The target, an AraC/XylS-type helix-turn-helix protein from a Balneolaceae bacterium: MHTSYNNSKQFLAKYKEEVRDAIPNELPKEVNCFLDFVLENLFDDSLSVAEALQRCNIKSKNFSSRFSLYAGATPKQFILEHRTNAAQHLLLESRLTIAQIRILTGFSSHSAFSKAFKNSTGG

The starting binder, an antibody Fv: VH: EVQLVESGGGLVQPDGSLRLSCAVSGYTFDDIYIMNWIRQAPGKGLEWVASVLGVNLKKYNPSVKGRITISRDDSKNTFYLQMNSLRAEDTAVYYCAREDIIGDAYALAVWGQGTLVTVSS VL: DIQLTQSPSSLSASVGDRVTITCRASQSIINDDLNRLNWYQQKPGKAPKLLIYAASSLQSGVPSRFSGSGSGTDFTLTISSLQPEDFATYYCQQDFSTPLTFGQGTKVEIK

Modelled complex:
Amino acid sequence: MHTSYNNSKQFLAKYKEEVRDAIPNELPKEVNCFLDFVLENLFDDSLSVAEALQRCNIKSKNFSSRFSLYAGATPKQFILEHRTNAAQHLLLESRLTIAQIRILTGFSSHSAFSKAFKNSTGG
Amino acid sequence: EVQLVESGGGLVQPDGSLRLSCAVSGYTFDDIYIMNWIRQAPGKGLEWVASVLGVNLKKYNPSVKGRITISRDDSKNTFYLQMNSLRAEDTAVYYCAREDIIGDAYALAVWGQGTLVTVSS
Amino acid sequence: DIQLTQSPSSLSASVGDRVTITCRASQSIINDDLNRLNWYQQKPGKAPKLLIYAASSLQSGVPSRFSGSGSGTDFTLTISSLQPEDFATYYCQQDFSTPLTFGQGTKVEIK
């Protein structure tokens, strides 16, 4: 039973692989590029949807809807949902401090972290 | 103002099964916290049994893994501890306890009154 | 697993006495400058009650005669002036890692 920071980083790396493996590889080129960029940077607090769109040369104004057809959520919801799910795991398994978990999972502020947890608990 | 009330304890024979309940009042399901079951054999100290966070995230003491299942019923504001293959050493008062996050700290801040499980032939 | 050893196992004291209970962890339980040790009071036939969290933080509603100190592996609960209602067993508990573990308890008897 480990609470080390390094074990948590290994978990987060595995988490990203599992999310990618759960989504089919037969995606439109733009969706696949966007998904790969987002997952590579999922837990980096500097990740933005705008940057991902630019890096993948996505000009379509309806991309959010198109992404949602394949990923089951809008780009922002997808990022938030997965960061929150990973943070919940670390709360239970790692016993790290809330400050450490927030930084590890890419939340830019304590208030953003708290709000995401309040909204994400389905019961 | 959160209150926890355990029920379902009683006398049970070895290898029997029992389901304990923890009814929660005074909170909404939108709050995040860790629910725990903690037991105390008569005249003995406290032993952590299991935890649940949200719906599907569960952790068990290795000493009870495979025999005990923690679960939650959101529609009833109730948490459960299903205990199977009961043994004499499982005789204890069972508490549910809410583990709150206070700043950066974790603490078992709210406890129920406990329910007694007696395993006797 | 992290073992917590309390000392003494029991004590008798008079109302007004200063009481000190120690808890030693089998390894350091500091994470991010937070000492992951809590103290509970349990009266006969009752559930435990949280007194101190994070080694030294007083829980809301707990009398100020209770205080906690220590760091790393060595921790102390102090009752500055023992009252009749303080007859109880006191437990330390670590939340640094699972399994969560408790000390064996210290029984405080009032003369």
């Amino acid at each position: 039973m480990h609470t080390s920071y390094n074990n948590s980083k290994q978990f987060l790396a595995k988490y990203k692989e599992e999310v990618r493996d759960a989504i089919p590889n037969e995606l439109p080129k733009e969706v696949n590029c966007f998904l790969d960029f987002v997952l590579e940077n999922l837990f980096d607090d500097s990740l933005s949807v705008a940057e991902a769109l630019q890096r993948c040369n996505i000009k379509s104004k309806n991309f959010s809807s198109r992404f949602s057809l394949y990923a089951g959520a809008t780009p922002k919801q997808f990022i938030l949902e997965h960061r929150t799910n990973a943070a919940q795991h670390l709360l239970l398994e790692s016993r790290l401090t809330i400050a450490q978990i927030r930084i590890l999972t890419g939340f830019s502020s304590h208030s953003a972290f708290s709000k995401a947890f309040k909204n994400s608990t389905g019961g | 103002e959160v209150q926890l009330v355990e029920s379902g304890g009683g006398l049970v024979q070895p290898d029997g099964s029992l389901r304990l309940s923890c009814a929660v009042s005074g909170y909404t399901f939108d709050d995040i916290y860790i629910m725990n079951w903690i037991r105390q054999a008569p005249g003995k100290g406290l032993e952590w049994v299991a935890s649940v966070l949200g719906v599907n995230l569960k952790k068990y003491n290795p000493s009870v893994k495979g025999r005990i299942t923690i679960s939650r019923d959101d529609s009833k504001n109730t948490f459960y501890l299903q205990m199977n293959s009961l043994r004499a050493e499982d005789t204890a008062v069972y508490y549910c306890a809410r583990e709150d996050i206070i700043g950066d700290a974790y603490a078992l801040a709210v406890w129920g009154q406990g329910t007694l499980v007696t395993v006797s032939s | 697993d992290i073992q917590l050893t309390q000392s003494p196992s029991s004590l008798s004291a008079s109302v007004g006495d200063r009481v000190t209970i120690t808890c030693r962890a089998s390894q350091s339980i500091i994470n991010d400058d937070l000492n992951r040790l809590n103290w509970y009071q349990q009266k006969p036939g009752k559930a435990p009650k949280l007194l101190i969290y994070a080694a030294s933080s007083l829980q809301s509603g707990v009398p100020s005669r209770f205080s906690g100190s220590g760091s790393g592996t060595d921790f102390t609960l102090t009752i500055s002036s023992l009252q009749p209602e303080d007859f109880a067993t006191y437990y330390c508990q670590q939340d640094f890692s699972t399994p969560l573990t408790f000390g064996q308890g210290t029984k405080v008897e009032i003369k």

Residues are numbered sequentially along each chain. The site on the target runs from a helical stretch bearing Gln88, Leu91, Leu92 and Glu93, through the Arg95–Thr97 loop, to helical Ile98–Gln100. It also takes in Phe117, Lys118, Thr121 and Gly123 near the C-terminus. All structures and outcomes here come from computer prediction, and real binding may differ. Each mutant is compared with the parent, the best design up to that point.

Is there any binding benefit from heavy-chain Leu57Ile with light-chain Asp32Leu and Thr98Phe?

Prediction: None. The set is a large liability. In CDR-H2, Ile57 extends leucine's contact with target Gln88 to His89 and Leu92. In CDR-L3, Phe98 rests against target Leu92 and Arg95, which threonine only grazed. In CDR-L1, Leu32 stays beside target Gln100 but loses aspartate's hydrogen bond to Thr97. Greasy side chains may suit these partly polar surroundings poorly, though no single edit can be blamed.

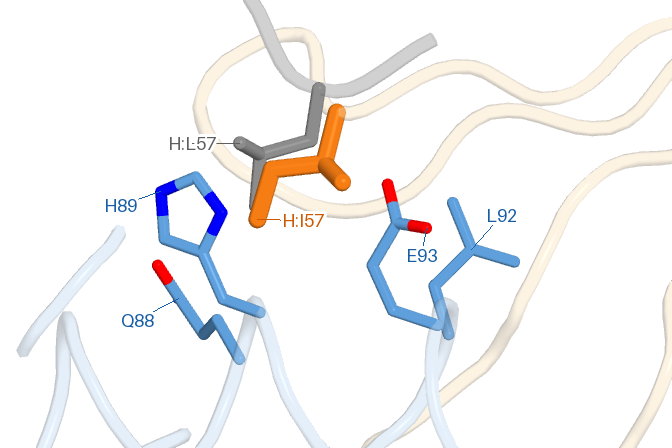
Heavy-chain Leu57Ile near target Gln88, His89, Leu92 and Glu93, with the old side chain gray, the new one orange and the target's residues blue. These views use one predicted model apiece and draw its polar contacts as dashes; the text goes by what most predictions agree on, which may be fewer bonds.

Can you tell whether light-chain Thr98Asn damages the interface?

Prediction: It likely benefits binding. Where threonine hardly reached the target, asparagine donates a hydrogen bond to the backbone of target Leu92. Its amide plausibly turns a loose contact into a directional one. This mutant becomes the parent.

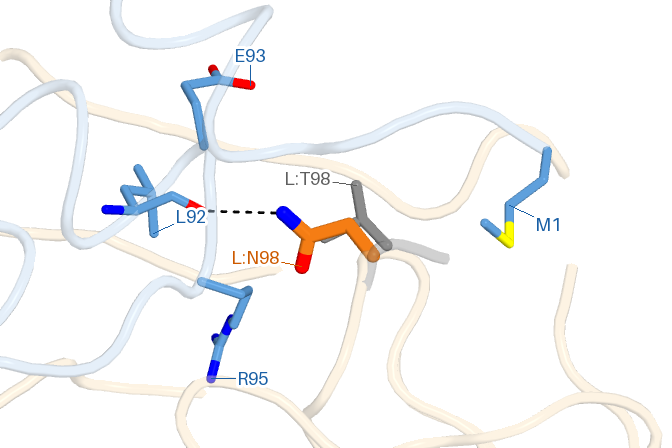
Light-chain Thr98Asn near target Leu92, Glu93 and Arg95.

Does heavy-chain Ile34Tyr compromise recognition of the target?

Prediction: Yes, severely. This CDR-H1 isoleucine lies against target Leu92, and with tyrosine there the binder cannot be placed with confidence. The space probably fits a compact hydrophobic side chain but not a long aromatic one, although there are no reliable new contacts to confirm it.

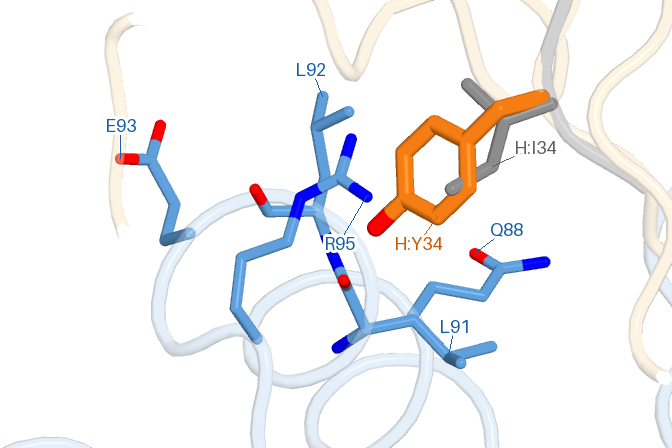
Heavy-chain Ile34Tyr, laid onto the parent's pose, near target Leu91, Leu92 and Arg95.

Does binding gain from heavy-chain Asp30Asn and Leu53Tyr with light-chain Arg36Tyr?

Prediction: No, they are a liability. The binder adopts a different pose. Heavy-chain position 30 loses target Lys118, and position 53 leaves Gln88 and Leu91 for Ser65. Light-chain Tyr36 gives up arginine's hydrogen bond to the target's Arg95 backbone, bonding instead to Glu30 and touching Ser60. The added rings may not fit the original interface, but their effects cannot be separated.

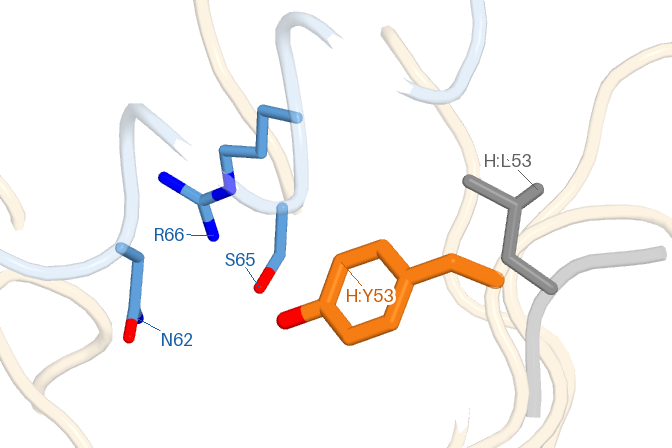
Heavy-chain Leu53Tyr, with the parent laid onto the new pose, near target Asn62, Ser65 and Arg66.

Would heavy-chain Leu57Lys with light-chain Leu34Tyr and Asn98Tyr harm the interface?

Prediction: Yes, binding likely suffers. Lys57 keeps its contact with target Gln88 and His89 and adds a hydrogen bond to Asn85. Tyr98 preserves the bond to the target's Leu92 backbone, adds one to Arg95 and lies along Leu92, Glu93 and Arg95. Light-chain position 34, however, nearly loses its hold on target Thr97. That loss may matter, but the mostly richer contacts do not explain the decline.

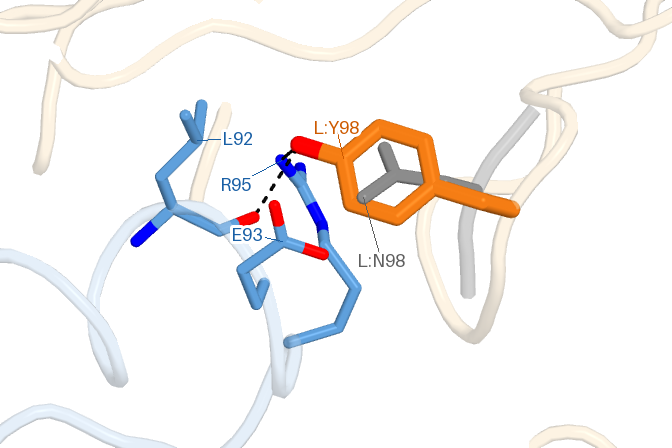
Light-chain Asn98Tyr near target Leu92, Glu93 and Arg95.

Is recognition impaired by light-chain Asp95Leu?

Prediction: Yes, recognition is weaker. The CDR-L3 leucine presses against target Arg95, which the parent's aspartate only brushes, and light-chain Asn98 gains a hydrogen bond to that arginine. However, heavy-chain Asp104 and Tyr106 lose their bonds to the backbone of target Ala99 and Leu91, respectively, and heavy-chain Ile32 leaves Phe113. Removing a negative charge near the target's arginine may unsettle the neighboring loops.

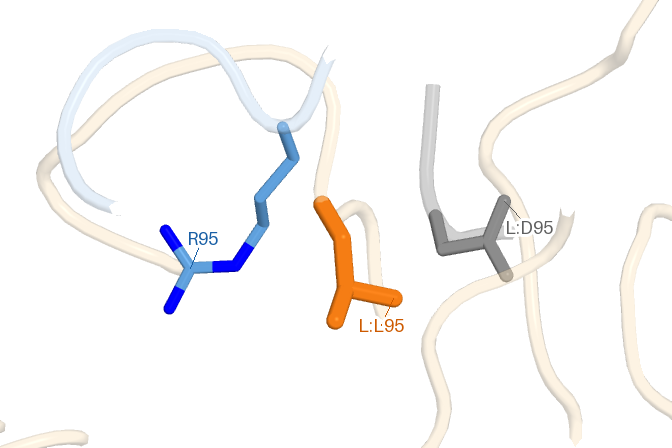
Light-chain Asp95Leu beside target Arg95.

Is there any benefit from heavy-chain Lys58Ala and Tyr106Arg with light-chain Asp32Tyr?

Prediction: None, and the cost is large. Position 58 remains at the fringe of the interface. In CDR-H3, Arg106 keeps tyrosine's hydrogen bond to the target's Leu91 backbone, loses the one to Leu96 and reaches Ile98. It also brings a positive charge close to target Arg95. Light-chain Tyr32 touches target Gln100 but no longer bonds to Thr97. Charge repulsion is a plausible cause, though this mutant does not isolate it.

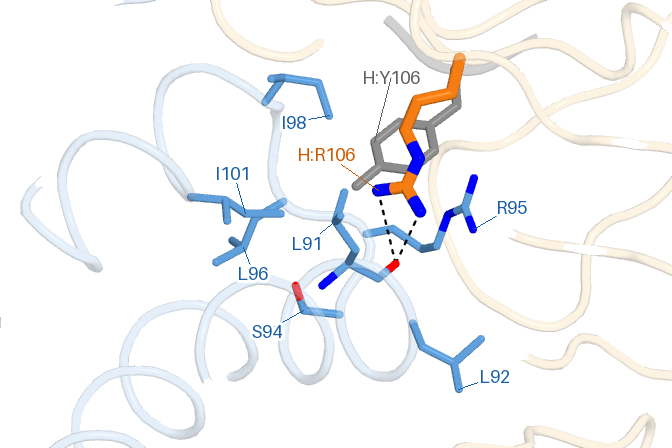
Heavy-chain Tyr106Arg near target Leu91, Arg95, Leu96 and Ile98.

Can you say whether light-chain Phe96His, Ser97Ala and Leu100Asn damage the interface?

Prediction: Yes, binding likely suffers greatly. These CDR-L3 residues all border target Arg95. Leu100 lay against it, whereas Asn100 and His96 only skim it and Ala97 makes no lasting contact. The hydrogen bonds from heavy-chain Tyr106 to the target's Leu91 backbone and from light-chain Asp32 to Thr97 also disappear. Arginine has a long nonpolar stem, and the more polar loop may support it less well.

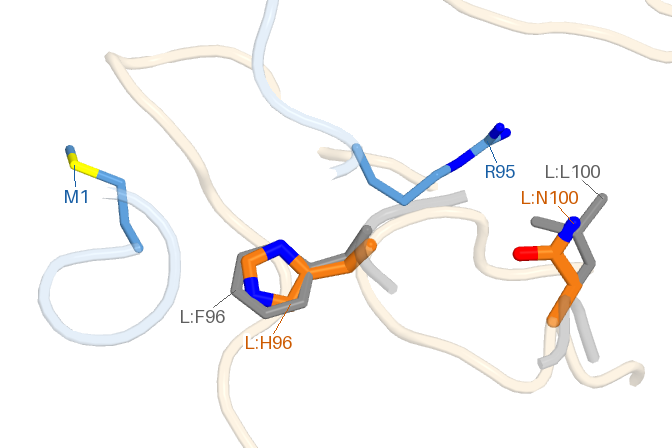
Light-chain Phe96His and Leu100Asn near target Met1 and Arg95.

Does light-chain Asp32Ser compromise recognition?

Prediction: No, recognition is essentially unaffected. Aspartate hydrogen-bonds to target Thr97 and leans on Gln100, while serine hydrogen-bonds to Gln100 instead. One small polar side chain seems able to replace another here, so neither the charge nor the Thr97 bond looks essential. The parent is kept.

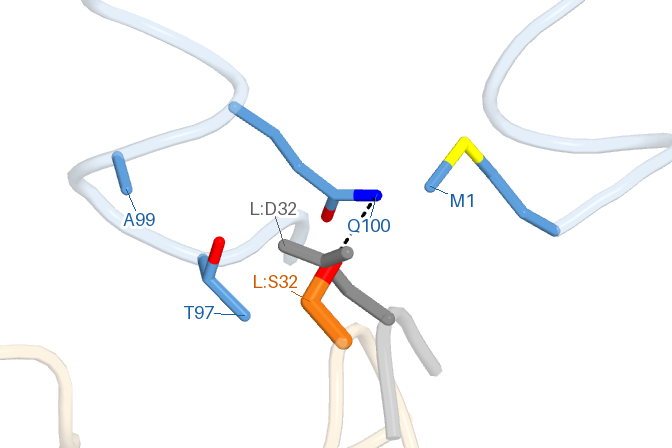
Light-chain Asp32Ser near target Thr97, Ala99 and Gln100.

Does binding benefit from heavy-chain Ser51Tyr and Gly103Asn together with light-chain Asp32Ser?

Prediction: No, the combination is a large liability. No dependable pose emerges. In the parent, Ser51 in CDR-H2 lightly touches target Leu92 and Arg95, and Gly103 in CDR-H3 just reaches Ile98. Since Asp32Ser is tolerated alone, suspicion falls on the heavy-chain edits. Tyrosine may crowd the interface, or the loop may need glycine's flexibility.

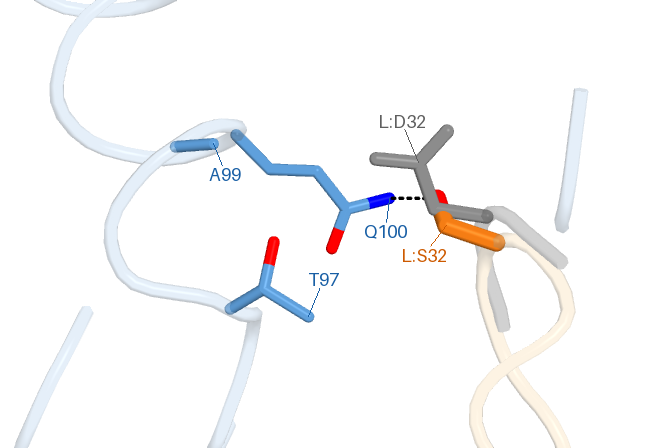
Light-chain Asp32Ser with target Thr97, Ala99 and Gln100.

Would heavy-chain Phe29Ser and Tyr106Leu with light-chain Phe96Leu damage the interface?

Prediction: No, they likely benefit binding. Leu106 gives up tyrosine's backbone hydrogen bonds and its contact with target Arg95, but stays against Leu91. Heavy-chain position 29 has no persistent target contact before or after, and light-chain position 96 remains peripheral. Elsewhere on the heavy chain, Asp31 gains a salt bridge with target Lys118 and Ile34 reaches Leu91, while Ile32 leaves Phe113. Replacing the aromatic rings may let the loops settle better, though the credit belongs to the set. This mutant becomes the parent.

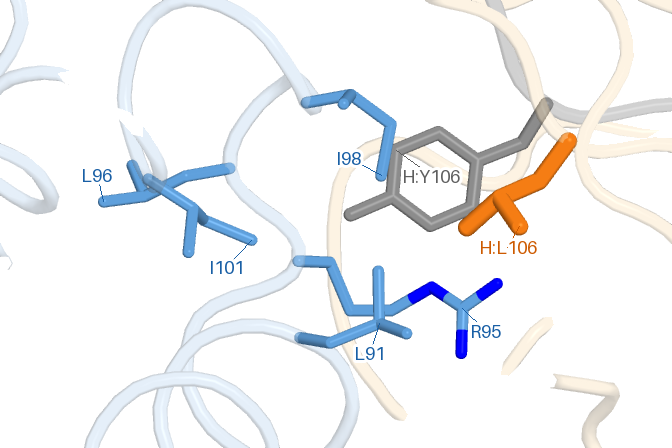
Heavy-chain Tyr106Leu near target Leu91, Arg95, Leu96 and Ile98.

Does heavy-chain Ile32Val weaken recognition of the target?

Prediction: No, recognition stays about the same. Valine keeps this CDR-H1 position against target Phe117 and Thr121 and adds Lys118, while heavy-chain Asp30 loses its contact with that lysine. Either branched hydrophobic side chain appears to cover the patch adequately. The parent is kept.

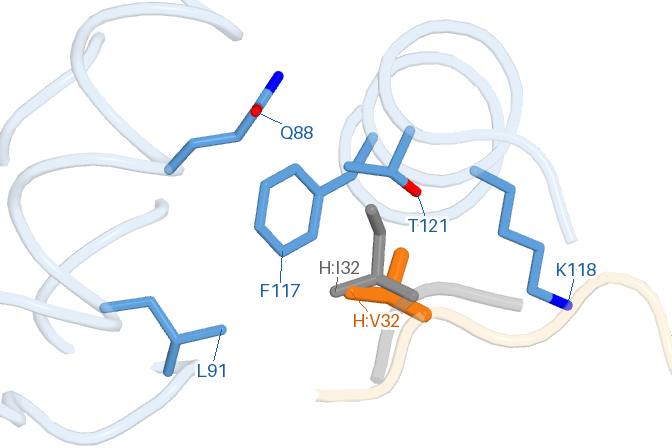
Heavy-chain Ile32Val near target Phe117, Lys118 and Thr121.

Is anything gained from heavy-chain Ile32Asn with light-chain Asn31Tyr and Arg36Lys?

Prediction: No, binding loses a great deal. Heavy-chain Asn32 keeps target Phe117 but loses Thr121, and heavy-chain Asp30 and Asp31 both let go of Lys118. Light-chain Tyr31 trades a hydrogen bond to target Gln100 for packing along Leu96, Thr97 and Gln100, and light-chain Asp32 loses its bond to Thr97. Lys36 retains the bond to the target's Arg95 backbone. A polar amide on the Phe117 patch and a bulky ring in CDR-L1 could each contribute.

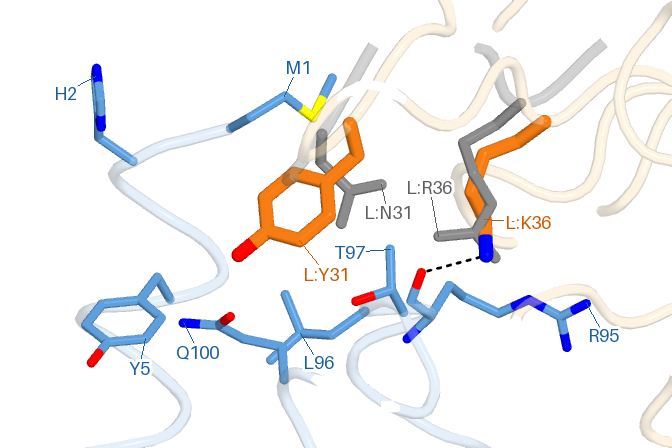
Light-chain Asn31Tyr and Arg36Lys near target Arg95, Leu96, Thr97 and Gln100.

Can you tell whether heavy-chain Ile32Val, Val55Thr and Lys59Ala damage the interface?

Prediction: They likely benefit binding. Val32 holds target Phe117 and Thr121, and position 55 still makes no stable contact. Ala59 stays on target Leu92 but gives up lysine's salt bridge with Glu93. Meanwhile, heavy-chain Leu53 reaches target Thr121, Leu57 reaches Leu92, and framework Arg72 hydrogen-bonds to the Gly123 backbone. Ile32Val is neutral alone, so the CDR-H2 edits probably contribute, perhaps by letting that loop sit closer. This mutant is carried forward.

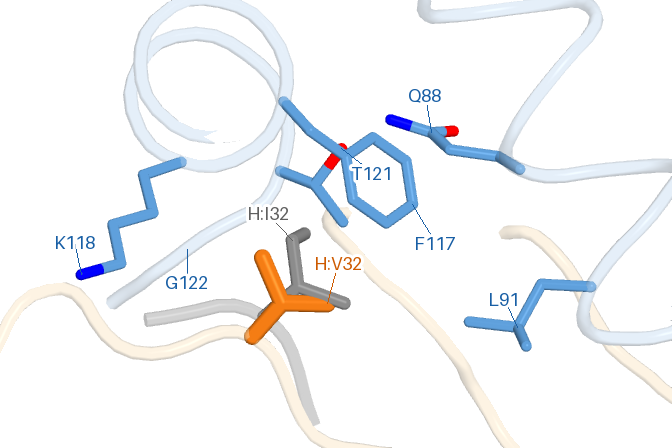
Heavy-chain Ile32Val near target Leu91, Phe117, Lys118 and Thr121.

That last mutant is the best design overall, with a confidently modelled interface and predicted binding far better than at the start. It carries heavy-chain Phe29Ser, Ile32Val, Val55Thr, Lys59Ala and Tyr106Leu, and light-chain Phe96Leu and Thr98Asn.

Its sequence: VH: EVQLVESGGGLVQPDGSLRLSCAVSGYTSDDVYIMNWIRQAPGKGLEWVASVLGTNLKAYNPSVKGRITISRDDSKNTFYLQMNSLRAEDTAVYYCAREDIIGDALALAVWGQGTLVTVSS VL: DIQLTQSPSSLSASVGDRVTITCRASQSIINDDLNRLNWYQQKPGKAPKLLIYAASSLQSGVPSRFSGSGSGTDFTLTISSLQPEDFATYYCQQDLSNPLTFGQGTKVEIK

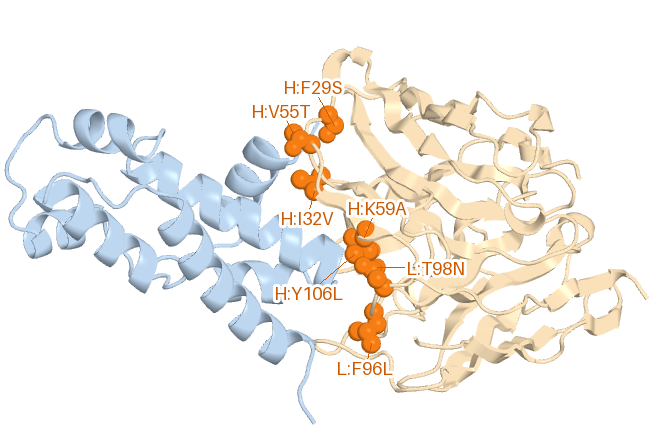
The whole final complex, with the target pale blue, the binder pale orange and the side chains that differ from the start as orange spheres.

Against this target, the predictions favor compact aliphatic side chains over the hydrophobic part of the site. Heavy-chain Ile34, Leu53, Leu57 and Leu106 cover target Leu91 and Leu92, heavy-chain Ile101 meets Ile98, and valine or isoleucine at heavy-chain 32 covers Phe117 and Thr121. Alanine suffices at heavy-chain 59, where the salt bridge to target Glu93 appears dispensable.

Around that core, they favor acidic partners for the target's positive charges: heavy-chain Glu99 for Arg95, with light-chain Asp95 nearby, and heavy-chain Asp31 for Lys118. Hydrogen bonds to the target's backbone come from light-chain Asn98 at Leu92, light-chain Arg36 at Arg95 and heavy-chain Asp104 at Ala99. Small polar residues at light-chain 31 and 32 suit target Thr97 and Gln100, while light-chain Leu34 and Leu100 support Thr97 and Arg95, respectively.

The predictions disfavor tyrosine at heavy-chain 34 and leucine at light-chain 95. Less certainly, since these edits come only in groups, they argue against other new aromatic rings at the interface, extra positive charge near target Arg95, and polar replacements for the hydrophobic residues that meet Phe117 and the stem of Arg95.